User: The target is the YgiT-type zinc finger protein from Moorella.

Target sequence: MGGSQVKRYCYWCDKDVDYRTVEKVATVEIRGVRVAYPAKIALCCECGKEIYVPGFDDANIENAQRAYREKVEKGYA

Starting antibody Fv, each chain numbered sequentially: VH: EVQLQQSGTVLARPGASVKMSCEASGYTFKNYDIHWLKKRPGQGLEWIGTIQRAFLDISYNQRFKGKAKLTAVTSTSTAYMELSSLTNEDSAVYYCTRTVKGVFIKSILFYWGQGTTLTVSS VL: DIQMTQTTSSLSASLGDRVTISCRASQDISNYLTWYQQKPDGTVKLLIYYASDLRSGVPSRFSGSGSGTDYSLTISNLEQEDVANYFCQQLDDLPLTFGGGTKLEIK

The predicted pose of the binder on its target:
Amino acid sequence: MGGSQVKRYCYWCDKDVDYRTVEKVATVEIRGVRVAYPAKIALCCECGKEIYVPGFDDANIENAQRAYREKVEKGYA
Amino acid sequence: EVQLQQSGTVLARPGASVKMSCEASGYTFKNYDIHWLKKRPGQGLEWIGTIQRAFLDISYNQRFKGKAKLTAVTSTSTAYMELSSLTNEDSAVYYCTRTVKGVFIKSILFYWGQGTTLTVSS
Amino acid sequence: DIQMTQTTSSLSASLGDRVTISCRASQDISNYLTWYQQKPDGTVKLLIYYASDLRSGVPSRFSGSGSGTDYSLTISNLEQEDVANYFCQQLDDLPLTFGGGTKLEIK
């Protein structure tokens, strides 16, 4: 039995869709410091565009904040 | 249904400060960016600043640093903008907007509040 | 800053007409451009994103085109409900910047 994945709303398709997960390096600026972090993103299986998944976003934000703390604490800022 | 309800019309005198609100409903407030915009008659909209989702950062258009201060209260799902040292140039309609956001997509202003009119009388 | 210019501030046309509203950026924005409709009651609706992609639920008589610095919104077969202010926005860089708008009236 394949795992059941909750469908998520695709703003682009205006309906709930299946999605696939990819990981890519992203960048963000936090308090003037640019950091790179691993990001988990969801791609709509219908249109291929990135969609919002709350659990992914929470993890991505945590990873970005961790990257910021490590960069500032080690003096790379 | 996503809604952004803005506070009412403000009449103010030069030199005063004003704080206006944008109350969000229909979604989890902290999960999306909120942008603030200024519209003067006969001119295009100007971007004032953004409260990034999860309050990761607050960014300002350089033209509005020192003029505008953005804050938010998650428990009431309300974003605020305070404008200080008002002049006639601050007379405008101010909008709050919510984006569609992703890690690798650009911010699109999908939902708009109804606007708050500020009139600064000289 | 990227300046967005809509040289036509108002436009008058007849029902059934085809109109084109232009928007020019001061630099290449790589199709990172949106079009919005502001109805007379003040409500704003996203029409087109990424220069030519139609938002779900927007009538197909709306279309976007262009590239580089020059972009257009075309409305064919005009209807009375199309009376509105239309403005563009670039998404390429901060600060976000907007065209001055084009007010469409049906005579």

Reply: All structures and outcomes here are computed predictions, not measurements.

User: How do heavy D33N and V100Q fare?

Reply: D33, in CDR-H1, has no steady contact, while V100, in CDR-H3, rests against target Y11. The pair comes out far behind in the prediction, with no reliable pose. Losing valine's hydrophobic contact may contribute.

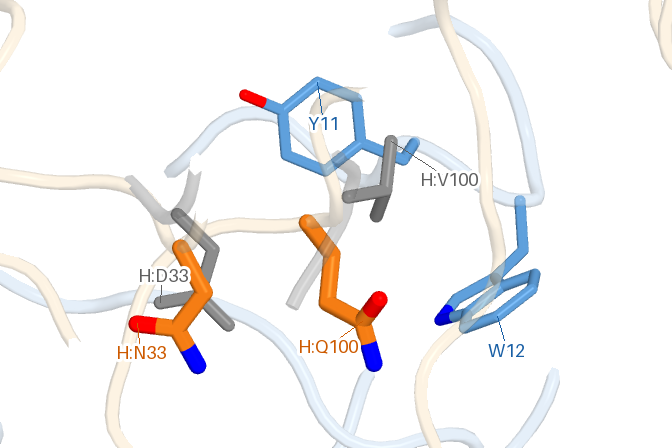
Heavy V100Q and D33N with target Y11 and W12, showing old side chains in gray, new ones in orange and target residues in blue. These views use one predicted model apiece and draw its polar contacts as dashes; the text follows the consensus of the predictions, so the two can differ.

User: What about heavy G102F with light Y49H?

Reply: G102, in CDR-H3, grazes target E50, and framework Y49 lies against target W12. This trial falls behind, its docking uncertain. Phenylalanine may crowd the loop, or histidine may cover the tryptophan less well.

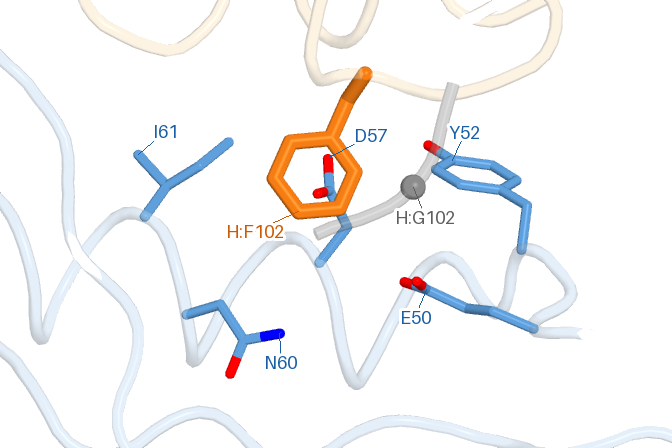
Heavy G102F, overlaid on the earlier pose, with target E50, Y52 and D57.

User: And light R55K?

Reply: R55, in CDR-L2, makes no lasting contact. The variant comes out level, so the template stays. Lysine keeps the charge and likewise finds no steady partner.

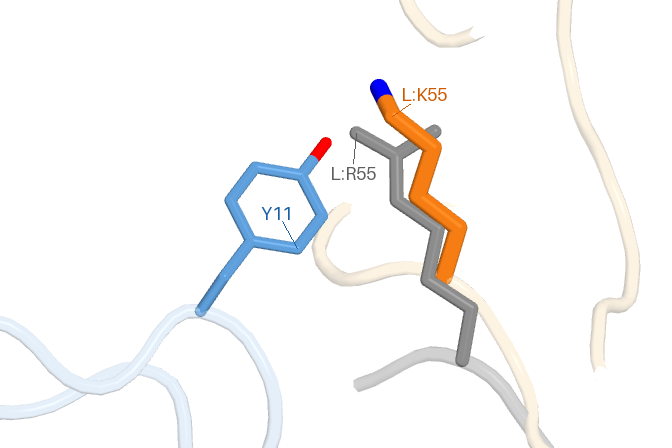
Light R55K with target Y11.

User: What happens with heavy F104V and F110Y plus light D53S?

Reply: In CDR-H3, F104 covers target strand residues K24, A26 and I41 and makes a backbone hydrogen bond to target E50, while F110 brushes target Y11. D53, in CDR-L2, skims target K49. The variant lands behind, without a dependable pose. Valine may be too small to replace the ring.

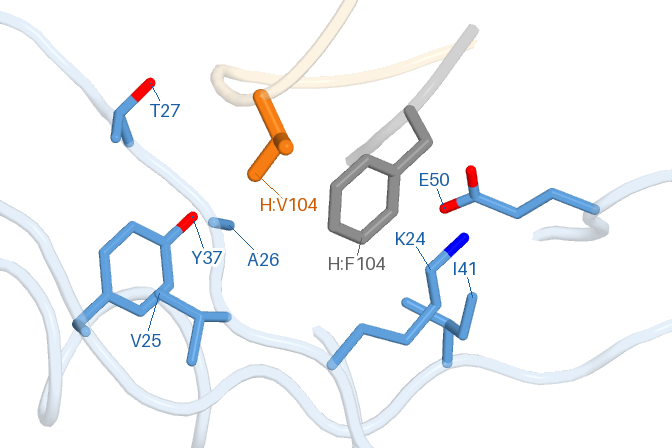
Heavy F104V, overlaid on the earlier pose, with target K24, A26 and I41.

User: Heavy R53M and V103P with light L96Y?

Reply: R53, in CDR-H2, forms a salt bridge with target D57. V103, in CDR-H3, touches target I41 and hydrogen-bonds through its backbone to target E50. L96, in CDR-L3, has no regular contact. These come out far behind, with no clear placement. Methionine lacks the charge and proline the backbone NH, so either could be responsible.

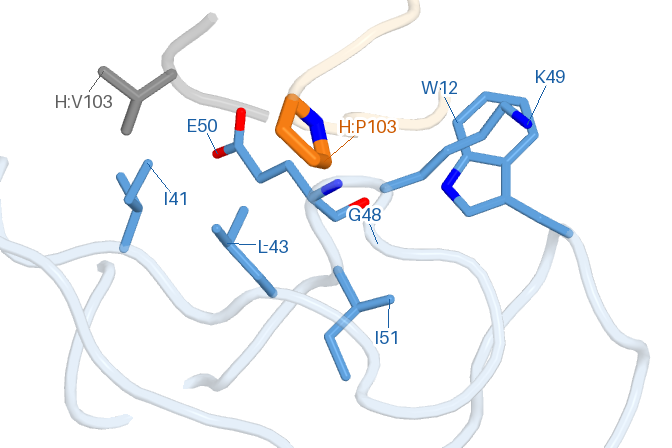
Heavy V103P, overlaid on the earlier pose, with target I41 and E50.

User: What does heavy V100Q do alone?

Reply: It replaces the valine against target Y11 and comes out behind, with no trustworthy pose. This template seems to need that hydrophobic contact. The drop is smaller than with D33N included, suggesting that mutation added a cost.

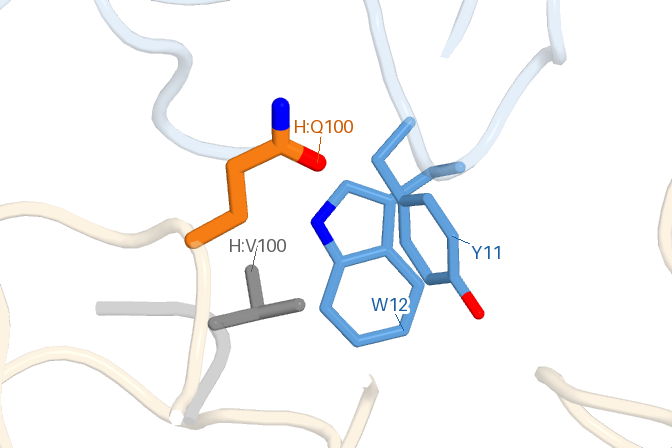
Heavy V100Q with target Y11 and W12.

User: How about heavy N31Y and I105Q with light R55K?

Reply: N31, in CDR-H1, hydrogen-bonds to target Y52, and I105, in CDR-H3, contacts target W12 and E50. R55 has no steady partner. The combination comes out ahead and becomes the template.

Y31 spreads over target Y52 and helix residues D57, D58 and I61, hydrogen-bonding to D58. Q105 meets target K49 and makes two hydrogen bonds with E50. Heavy K30 gains a salt bridge to target D58, while heavy R53 loses its own. With R55K neutral alone and still making no steady contact, the heavy mutations probably explain the gain, though their shares are unknown.

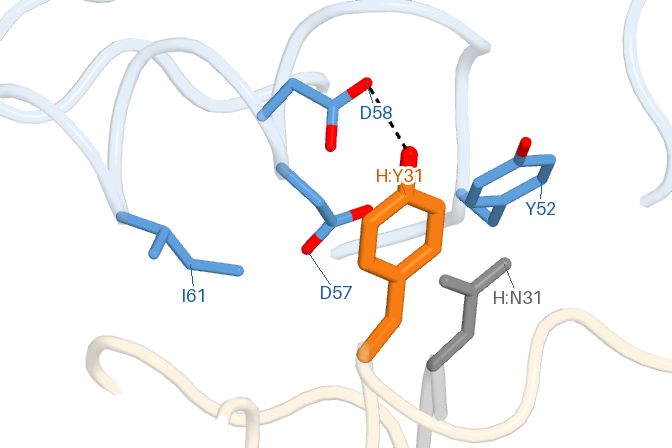
Heavy N31Y with target Y52, D57, D58 and I61.

User: Next, heavy V103H and F104Y?

Reply: V103 touches target I41, F104 now covers target K24, V25, A26, A39, I41 and E50, and both backbones bond to E50. The prediction puts this pair behind. H103 only grazes E50, Y104 has no stable contact, and heavy Q105 loses its hold on E50. More polar side chains seem ill suited to this largely hydrophobic patch.

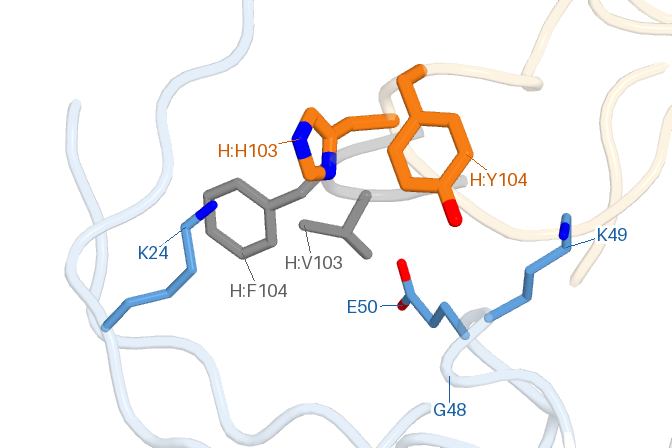
Heavy F104Y and V103H, with the old binder overlaid on the new pose, near target K24, K49 and E50.

User: Heavy Y31T, Y32K and F104W?

Reply: Y31 lies on the target helix, neighboring Y32 brushes target Y52, and F104 covers the strand patch. This trial ends up far behind, with no convincing pose. Threonine lacks tyrosine's reach and tryptophan may be too bulky, but no mutation is isolated.

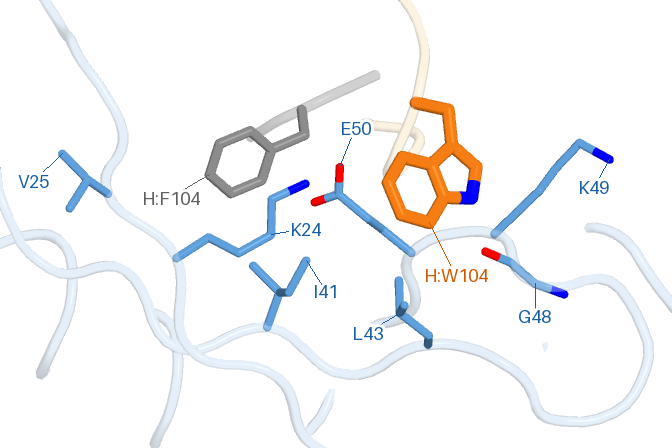
Heavy F104W, overlaid on the earlier pose, with target K24, V25 and I41.

User: What of heavy L56T with V103Y?

Reply: L56, in CDR-H2, rests on target I30, and V103 on target I41. The variant comes out far behind, its placement unresolved. Threonine offers less hydrophobic surface, and tyrosine may not fit where valine does.

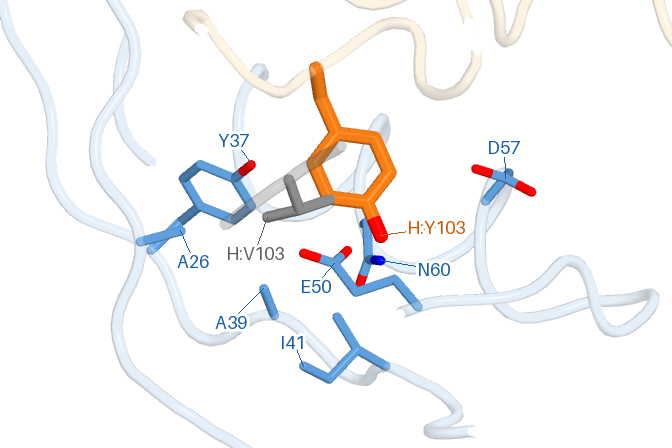
Heavy V103Y, overlaid on the earlier pose, with target A39, I41 and E50.

User: And heavy Y31N with L56G?

Reply: Y31 spans target Y52, D57, D58 and I61, while L56 meets target I30. The pair falls far behind, without a settled pose. Shrinking both side chains probably strips away too much packing.

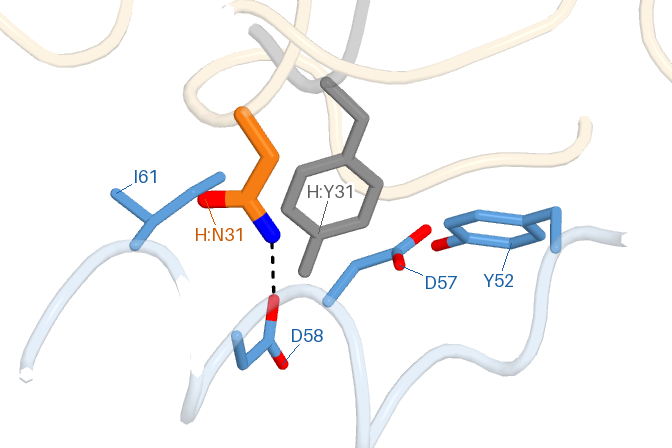
Heavy Y31N with target Y52, D57, D58 and I61.

User: How do heavy F110Y and light Y49R compare?

Reply: In this template, F110 contacts target Y11 and W12, and Y49 contacts target W12 and K49. The variant comes out behind. R49 gains a salt bridge to target D14 and a hydrogen bond to the Y11 backbone, but Y110 only skims Y11, and heavy Q105 loses a bond to target E50. The new polar contacts apparently cannot make up for uncovering W12.

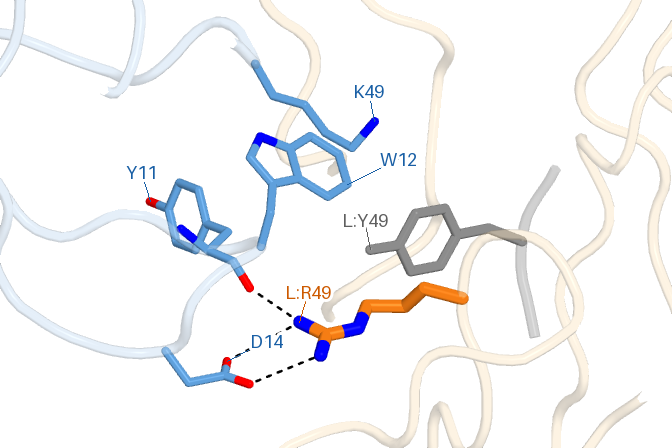
Light Y49R with target Y11, W12, D14 and K49.

User: What about heavy V100Q with F110M?

Reply: V100 and F110 both lie against target Y11 and W12 here. The pair comes out ahead and is carried forward. Q100 keeps W12, M110 keeps both rings, and light K55 now reaches Y11. Flexible methionine may accommodate the glutamine, but the template has also changed since V100Q fell behind alone, so the contacts leave the reversal unexplained.

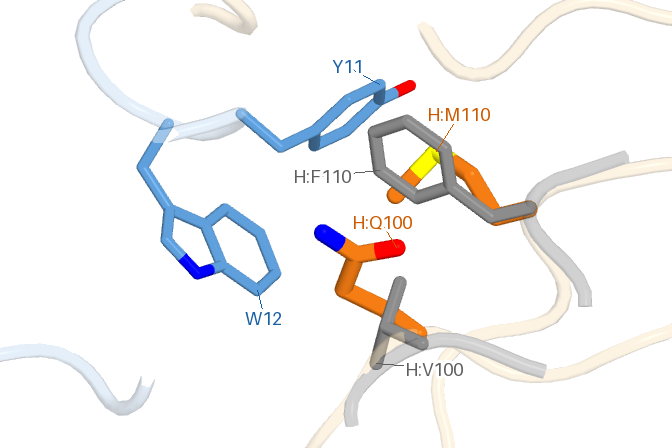
Heavy V100Q and F110M with target Y11 and W12.

User: Heavy Q52N with light Y49R?

Reply: Q52, in CDR-H2, hydrogen-bonds to the backbone of target E29, and Y49 rests on target W12 and K49. The prediction leaves this variant far behind, with no firm pose. Asparagine may be too short for the bond, and arginine removes a ring from W12.

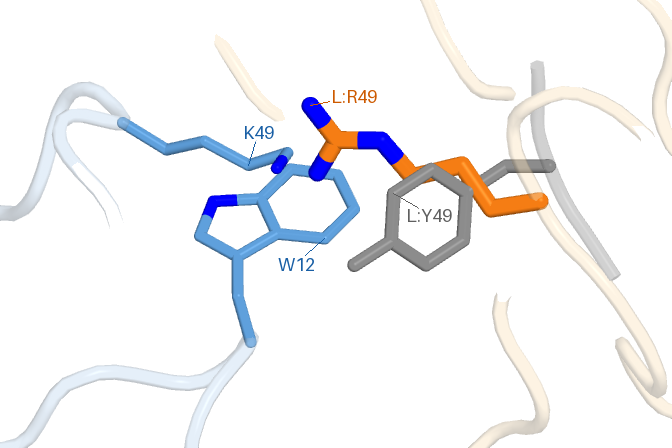
Light Y49R, overlaid on the earlier pose, with target W12 and K49.

User: And heavy K101Y?

Reply: K101, in CDR-H3, lies along target I51 and Y52 and forms a salt bridge with target D57. The mutation comes out ahead and joins the template. Y101 contacts target E50, I51, Y52 and D57, hydrogen-bonding to D57, and heavy R53 regains its salt bridge there. The ring likely adds packing while leaving the acid available to arginine.

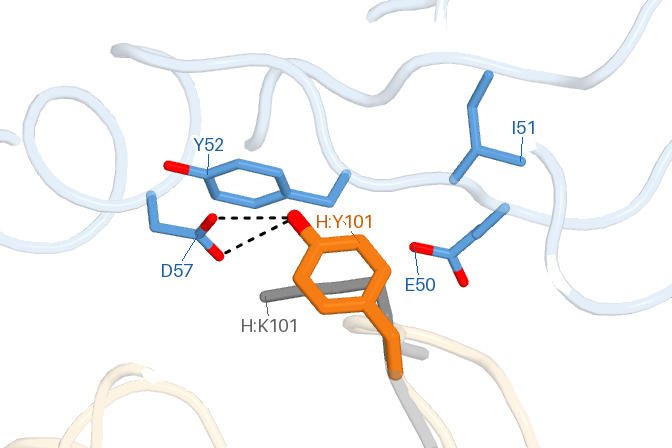
Heavy K101Y with target E50, I51, Y52 and D57.

User: Which design is best overall?

Reply: This last template, which comes out far ahead of the start with a confidently predicted interface. It carries heavy N31Y, V100Q, K101Y, I105Q and F110M, plus light R55K.

Final sequence: VH: EVQLQQSGTVLARPGASVKMSCEASGYTFKYYDIHWLKKRPGQGLEWIGTIQRAFLDISYNQRFKGKAKLTAVTSTSTAYMELSSLTNEDSAVYYCTRTQYGVFQKSILMYWGQGTTLTVSS VL: DIQMTQTTSSLSASLGDRVTISCRASQDISNYLTWYQQKPDGTVKLLIYYASDLKSGVPSRFSGSGSGTDYSLTISNLEQEDVANYFCQQLDDLPLTFGGGTKLEIK

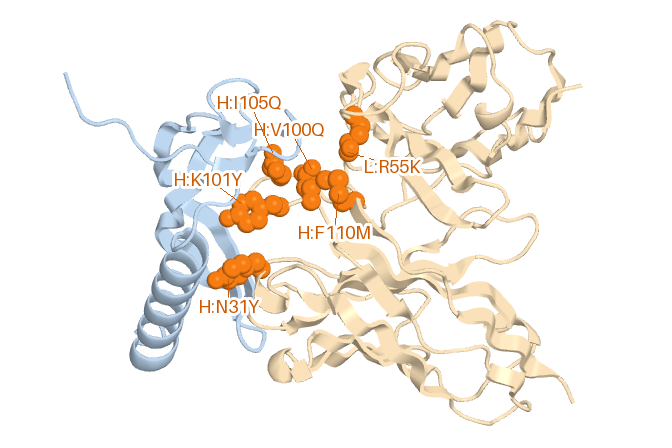
The final complex, with the target pale blue, the binder pale orange and mutated side chains as orange spheres.

User: What does this target want from a binder?

Reply: The predictions favor tyrosines at heavy 31 and 101, packing around target Y52 and hydrogen-bonding to the helix acids D58 and D57, with heavy K30 and R53 supplying salt bridges. Heavy F55 covers target V28, I30 and the helix, while heavy Q52 bonds to the target E29 backbone.

The strand patch around target I41 appears to suit valine at heavy 103 and phenylalanine at 104, whose backbones join heavy Q105 in bonding to target E50. Target Y11 and W12 favor hydrophobic or aromatic cover, here from heavy M110 and light L46 and Y49. Glutamine at heavy 100 comes out ahead only alongside M110 in the later template.

The predictions discourage replacing heavy 103 or 104, shrinking heavy 31, 52 or 56, and trading light Y49's ring for a charge, although these warnings all come from combined mutations.